# Designing a minibinder against a WXG100 family protein

The starting design is an 85-residue minibinder that lies against the helices of a WXG100 family type VII secretion target from Bacteroidales. All structures and binding outcomes here are computer predictions, not measurements.

Target sequence: MASDASVKNVDQLRQFGSNLRIAGDNLTTLFQRLSVQMHQVCEGWNDSKNQAFMADFEEKCRTITQLSEEMQQYSQYIARTCDILDQYRTAR

Starting binder sequence: GFKSPKEGVNFLKSIASELGFGEENYFETDEEYSDEEIYELLKGDPTEEDYEKIAEALGIPLFIAKAAVLIFQIYYMALKYKENQ

This is the structural model for those sequences.
């Protein structure tokens, strides 16, 4: 049970880690596109209200960047964990 | 804003799908969270517990729920700002 289930679980965990890294890349790409579009929309809002909106937007940008970094770090952790578990499998 | 809470929640789901976590969600979720309840959380300033509720309702990982909600809120802010002009 544990050895065969552990092999399947490692493969599933590795796939999840890969999907998480891909999702982090997609988040960065989607955000870059959204940022361009938002600046284009805001060009018609050249007043003081635009400043408050852009400040809130910049705060959300920082949050998204931090989240993307956390996704990348967790994906790397998962990959290293899977490599260690694979070494157990191949060593036996 | 959106025409209905359901349309708002559907837009949130489309964002999650573009991030690679869409309709293939098999995580068990209770139907206790209506579209209206989720939509109200999206319009506010969600706490960590609120993000967990959204993730459960949509059947997606928490990281993805947070990302999708942040993108949703940027779009929603633009819509509300335009409506108030």
């Amino acid at each position: 049970m544990a050895s065969d289930a552990s092999v399947k679980n490692v493969d599933q965990l590795r796939q999840f880690g890969s999907n998480l890294r891909i999702a982090g890349d997609n988040l960065t790409t989607l955000f870059q596109r959204l940022s361009v579009q938002m600046h284009q929309v805001c060009e018609g809002w050249n007043d003081s209200k635009n400043q408050a909106f852009m400040a809130d937007f910049e705060e959300k940008c920082r949050t998204i960047t931090q989240l993307s970094e956390e996704m990348q770090q967790y994906s790397q952790y998962i990959a290293r964990t899977c490599d260690i578990l694979d070494q157990y499998r191949t060593a036996r | 804003g959106f025409k209905s809470p359901k349309e708002g929640v559907n837009f949130l789901k489309s964002i999650a799908s573009e991030l690679g976590f869409g309709e293939e969600n098999y995580f068990e979720t209770d139907e206790e969270y209506s579209d209206e309840e989720i939509y109200e959380l999206l319009k506010g300033d969600p706490t960590e517990e609120d993000y967990e509720k959204i993730a459960e309702a949509l059947g997606i990982p928490l990281f993805i729920a947070k990302a999708a909600v942040l993108i949703f809120q940027i779009y929603y802010m633009a819509l509300k700002y335009k409506e108030n002009q």

Binder helix 4 supplies most of the interface. Its F63, A67, L70, I71, I74, M77, A78 and Y81 follow a largely hydrophobic strip of the target, from L20 and Y74 at one end, past L27, L34 and F57, to the loop residue W45 at the other. On binder helix 1, L19 rests against target N26 and L27, while E18 touches target L30 and forms a salt bridge with R33. In a binder loop, P61 meets target F16.

Each mutant is made from the running best, initially this design, and compared with it.

## 1. Y81E

Under the Y81E mutant, interaction with the target is predicted to be essentially unaffected, and the starting design stays. Near the end of binder helix 4, tyrosine lies against target W45. Glutamate keeps that contact and reaches F53, while binder F63 loses touch with target L67. The aromatic ring appears dispensable, but a charge beside these aromatic target residues brings no evident benefit.

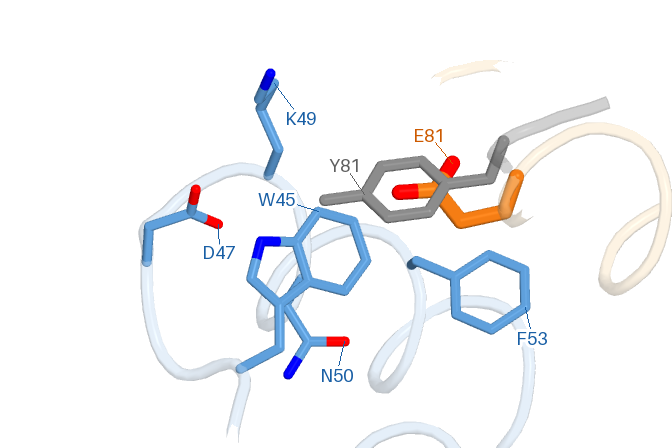
Y81E near target W45 and F53, with the old side chain in gray, the new one in orange and target residues in blue. Here and below, any dashes link polar atoms that lie close in one sampled model; the text follows the consensus of the predictions, so the two can differ.

## 2. F63I

For binding to the target, F63I is predicted to be highly beneficial, and it becomes the running best. Early in binder helix 4, phenylalanine touches target L20, L67, M71 and Y74. Isoleucine keeps M71 and Y74, gives up the leucines and adds E70. Next door, binder I64 now reaches target M71. A compact, branched side chain may let this end of the helix seat better than a broad ring does.

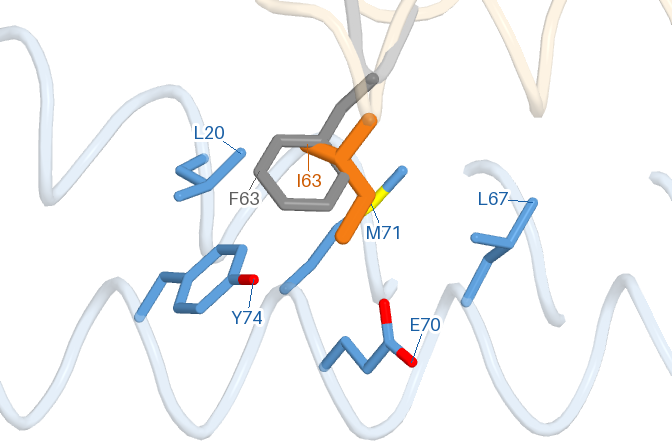
F63I among target L20, L67, E70, M71 and Y74.

## 3. L70M

It seems from the prediction that the L70M mutant binds about as strongly as the running best, so leucine stays. In the middle of binder helix 4, both side chains contact target T63 and I64. The longer, more flexible methionine also reaches target K60, but that extra reach appears to matter little.

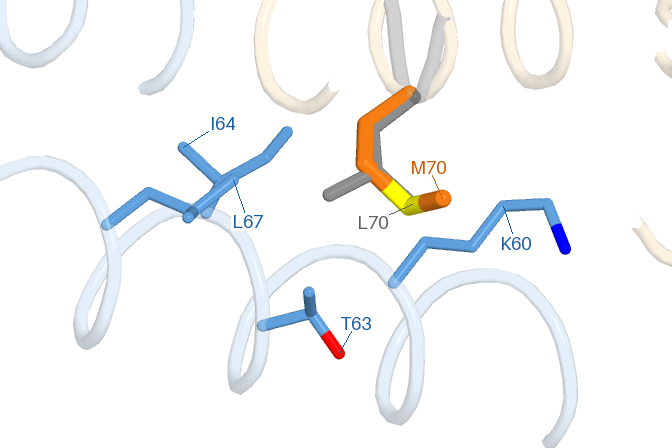
L70M beside target K60, T63 and I64.

## 4. L19N

L19N, in binder helix 1, weakens predicted binding and is dropped. Leucine lies against target N26 and L27, whereas asparagine touches A23 and hydrogen-bonds to N26. Binder E18 loses its backbone hydrogen bond to target N26, and binder F21 loses target A23, although binder L70 gains target L67. The new polar bond probably fails to repay the lost hydrophobic contact with L27 and the disturbance nearby.

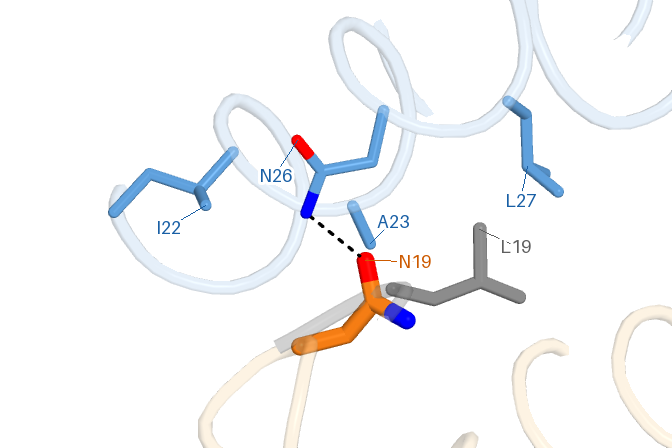
L19N beside target A23, N26 and L27.

## 5. P61M

With P61M, the binder likely ranks far below the running best, and proline is retained. Either residue contacts target F16 from the loop before binder helix 4, so the differences lie elsewhere. Binder F21 loses target N19, binder I63 loses target Y74, and binder I64 loses target M71, while binder E24 gains a hydrogen bond to target N19. Proline restricts the backbone, and that rigidity may hold the surrounding contacts in place.

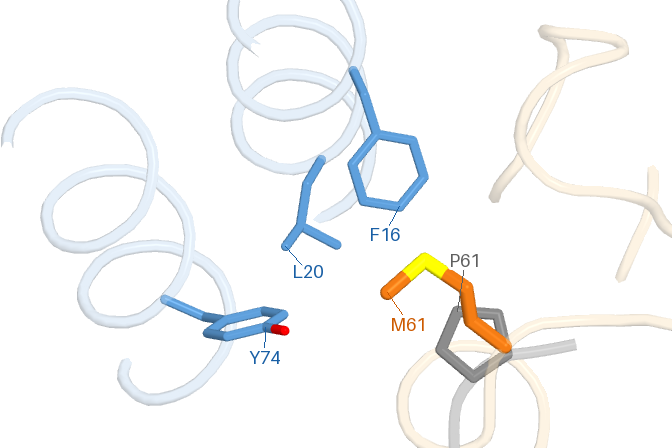
P61M near target F16, L20 and Y74.

## 6. L19Y

The takeaway for L19Y is that predicted binding deteriorates sharply, so the edit is discarded. Leucine on binder helix 1 fits against target N26 and L27, but the tyrosine mutant cannot be placed reliably on the target, leaving no contacts to compare. The large ring may simply not fit. Together with the asparagine result, this suggests a site suited to a medium-sized hydrophobic residue.

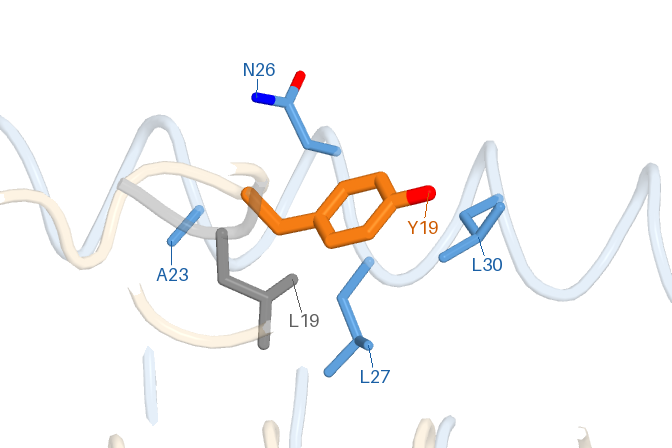
L19Y with target A23, N26, L27 and L30.

## 7. M77I

Under the M77I mutant, interaction with the target is expected to be disfavoured, and methionine remains. From binder helix 4, methionine spans target F53, D56 and K60. Isoleucine keeps F53 and K60 but loses D56. Both are hydrophobic, so the difference probably lies in shape: a long, unbranched chain can follow a surface that a shorter, branched one covers less well.

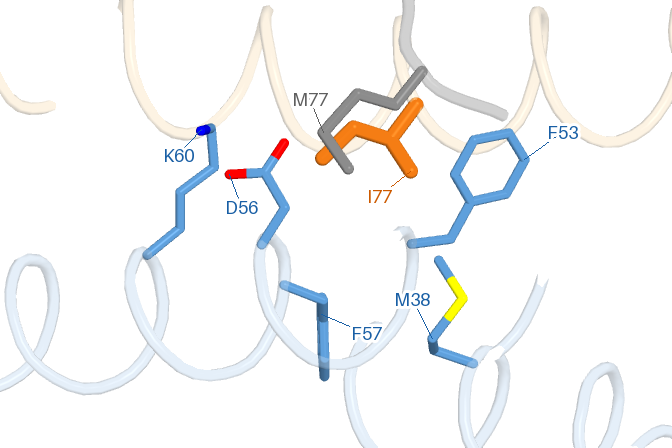
M77I facing target F53, D56 and K60.

## 8. F21L

For predicted binding, F21L is strongly detrimental and is not kept. From the loop after binder helix 1, phenylalanine rests against target F16, N19 and A23. Leucine makes no consistent contact with the target. Farther away, binder I64 loses target M71 and binder I74 loses target F57. The ring's reach and flat face seem to anchor this loop, and perhaps help position the whole binder.

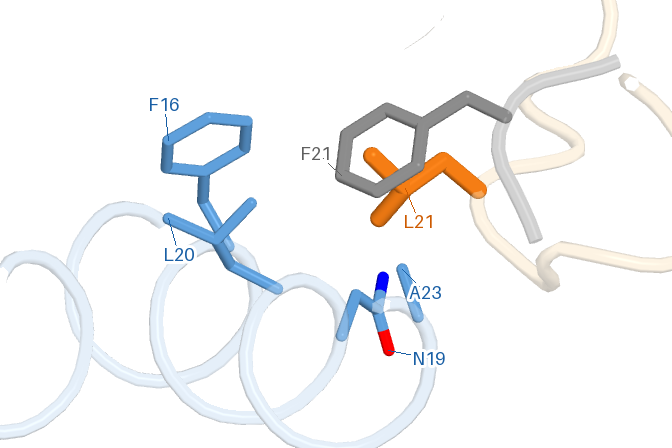
F21L near target F16, N19 and A23.

## 9. I74V

The I74V mutant appears, in the prediction, to bind less strongly than the running best, which stands. In binder helix 4, isoleucine and valine touch the same target residues, L34, F57 and K60, though binder I64 loses target M71. The local contacts do not explain the decline. Valine, one carbon smaller, may fill this hydrophobic site less snugly.

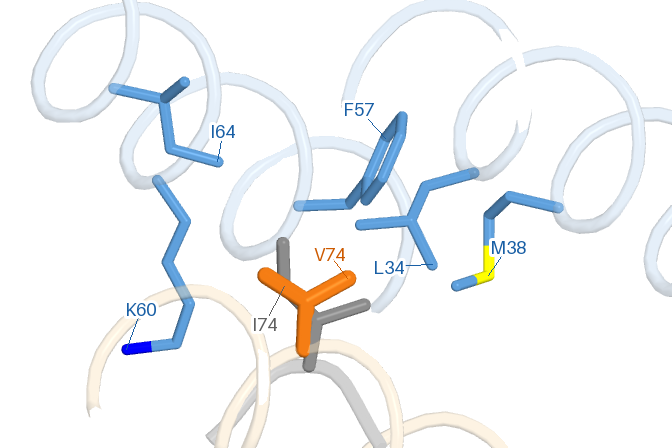
I74V against target L34, F57 and K60.

## 10. I63V

I63V, early in binder helix 4, weakens the computed binding, so isoleucine stays. Isoleucine contacts target E70, M71 and Y74. Valine keeps M71 and picks up L67, but falls away from E70 and Y74. Since phenylalanine also does worse here, the site seems to favor an intermediate size, with enough reach but without a ring's bulk.

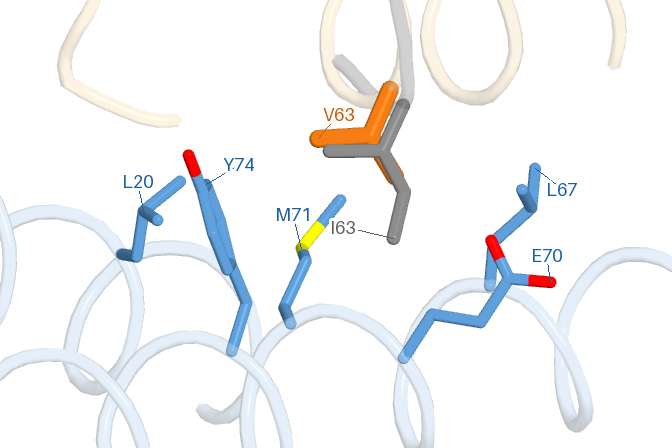
I63V among target L67, E70, M71 and Y74.

## 11. Y26H

With Y26H, the binder likely ranks alongside the running best, and the edit is not adopted. This binder loop tyrosine only grazes target N19, and histidine has no lasting contact with the target. The position appears too peripheral for the exchange of rings to matter.

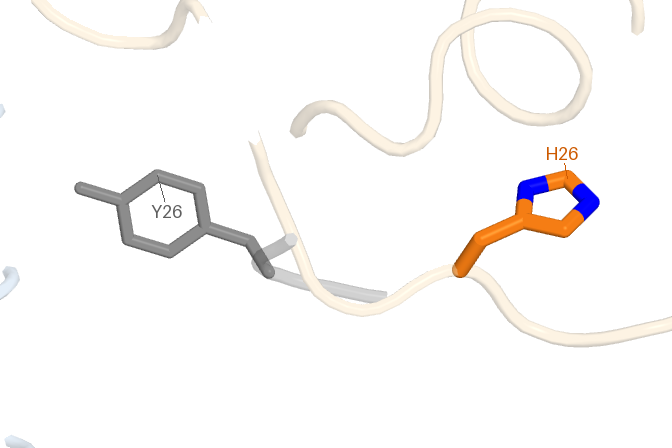
Y26H, with the old binder laid onto the new pose and no target residue close enough to draw.

## 12. Y81I

The takeaway for Y81I is that predicted binding improves, making this the running best. By now the tyrosine on binder helix 4 only brushes target W45, K49 and N50. Isoleucine settles against target V41, W45 and F53, and binder Q85 gains a hydrogen bond to the backbone of target V41. Glutamate also reached F53, without benefit, so the gain probably comes from fitting a compact nonpolar side chain into the whole hydrophobic cluster.

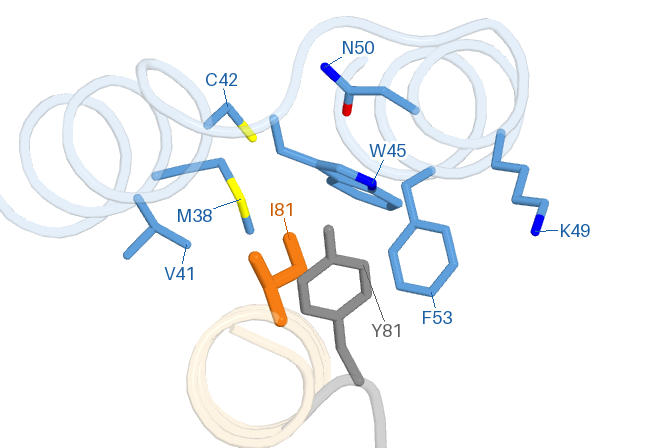
Y81I beside target V41, W45 and F53.

## 13. A78L

Under the A78L mutant, interaction with the target is predicted to be favoured, and the edit joins F63I and Y81I in the running best. Alanine on binder helix 4 reaches only target M38. Leucine keeps that contact and extends to Q37. It plausibly fills space that the methyl group leaves open, while remaining well suited to a helix.

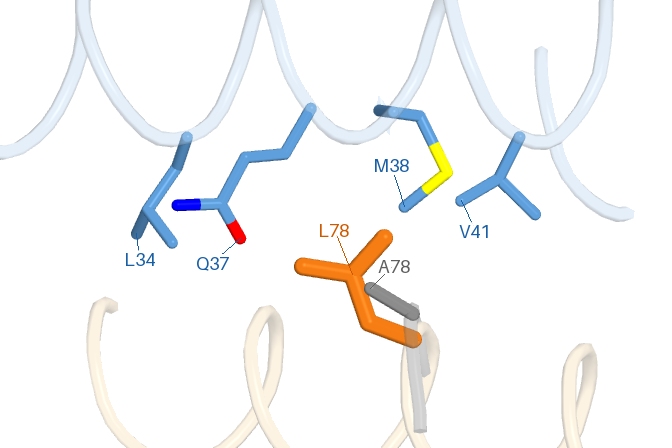
A78L against target Q37 and M38.

## 14. L19R and I74R

For binding to the target, L19R with I74R is predicted to be severely detrimental, and neither is kept. Beforehand, L19 on binder helix 1 contacts target N26, L27 and L30, and I74 on helix 4 contacts target L34, F57 and K60. The mutant has no dependable modelled placement. Long, charged side chains are likely a poor match for these largely hydrophobic sites, particularly beside the positive K60, but the blame cannot be divided between the edits.

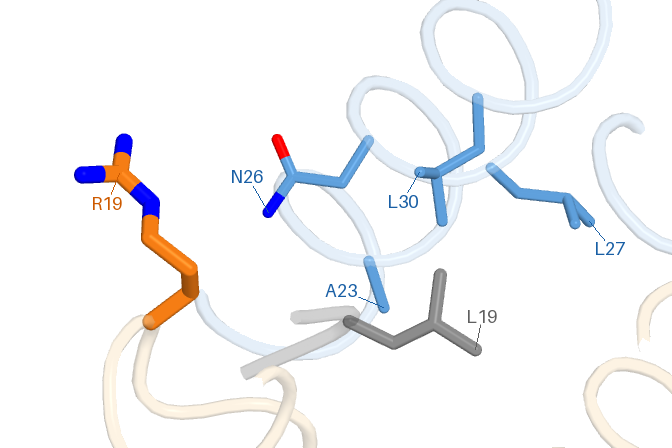
L19R near target N26, L27 and L30, with the mutant laid onto the earlier design's pose.

## 15. A67G and L70T

It seems that the mutant carrying A67G and L70T binds more strongly than the running best in the prediction, and both edits are carried forward. Both shrink side chains in binder helix 4. Alanine touches target L27, whereas glycine only skims target L27, I64 and L67. Threonine keeps leucine's contacts with target T63 and I64 but not K60. Meanwhile, binder I71 gains target I64, and binder K82 gains target V41. Less bulk may let the helix settle closer, though neither edit can be credited alone.

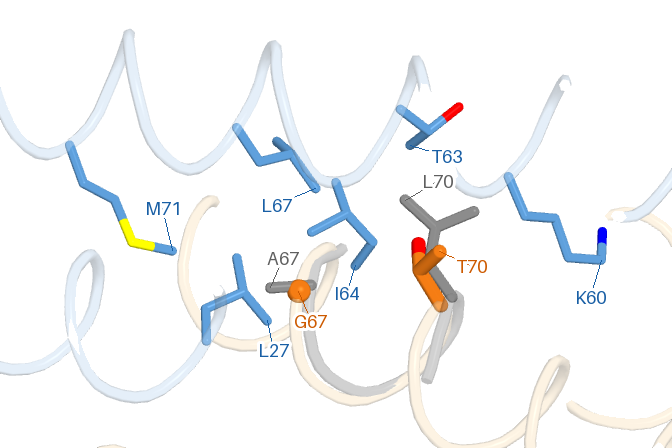
A67G and L70T facing target L27, K60, T63, I64 and L67.

## 16. I64A and K66R

Together, I64A and K66R in binder helix 4 weaken predicted binding, and both are dropped. Binder I64 rests against target M71, which alanine scarcely reaches. Lysine and arginine at binder position 66 both contact target L67. The thinner hydrophobic contact with M71 is a plausible cause, but the edits are not tested separately.

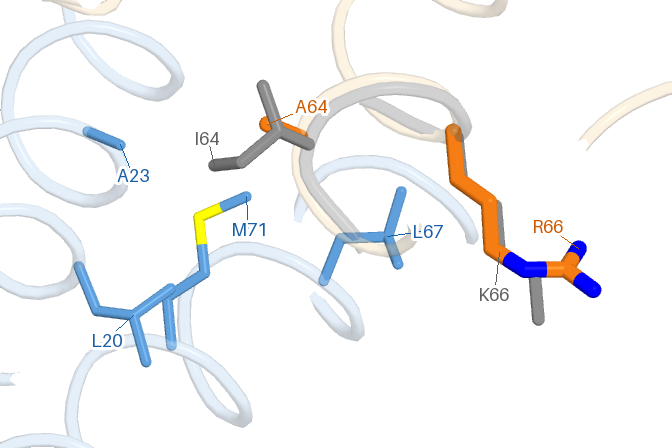
I64A and K66R near target L67 and M71.

## The overall best design

The best design is the mutant from trial 15, carrying F63I, A67G, L70T, A78L and Y81I. Its modelled interface is confident, and its predicted binding is far better than the starting design's.

Final binder sequence: GFKSPKEGVNFLKSIASELGFGEENYFETDEEYSDEEIYELLKGDPTEEDYEKIAEALGIPLIIAKGAVTIFQIYYMLLKIKENQ

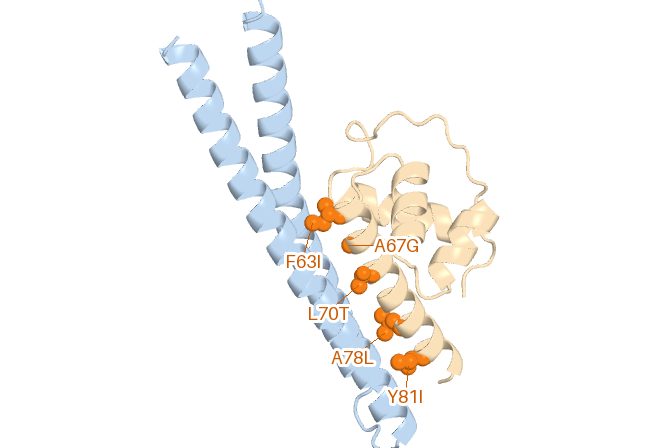
The whole final complex, with the target in pale blue, the binder in pale orange and side chains that differ from the start as orange spheres.

## What this target wants

The predictions favor a long binder helix with closely fitted hydrophobic side chains. At one end, isoleucine suits binder position 63, against target E70 and M71, with binder I64 also covering M71. In the middle, binder I71, never edited, and I74 meet the patch around target F31 and L34, while the flexible binder M77 spans target F53 to K60. The small glycine and threonine at binder positions 67 and 70 are favored as a pair. At the far end, binder L78 and I81 cover target M38, V41, W45 and F53.

Outside that helix, the predictions favor a medium-sized hydrophobic residue at binder position 19 against target L27, and an aromatic ring at 21 and proline at 61, both beside target F16. The salt bridge from binder E18 to target R33 persists, though its contribution is untested.

They argue against polar or bulky replacements for binder L19, arginines at 19 and 74 together, shortening binder F21, I63, I74 or M77, and exchanging P61 for a flexible residue. Added reach or a new hydrogen bond does not by itself improve predicted binding; the side chain's size and shape must suit the site.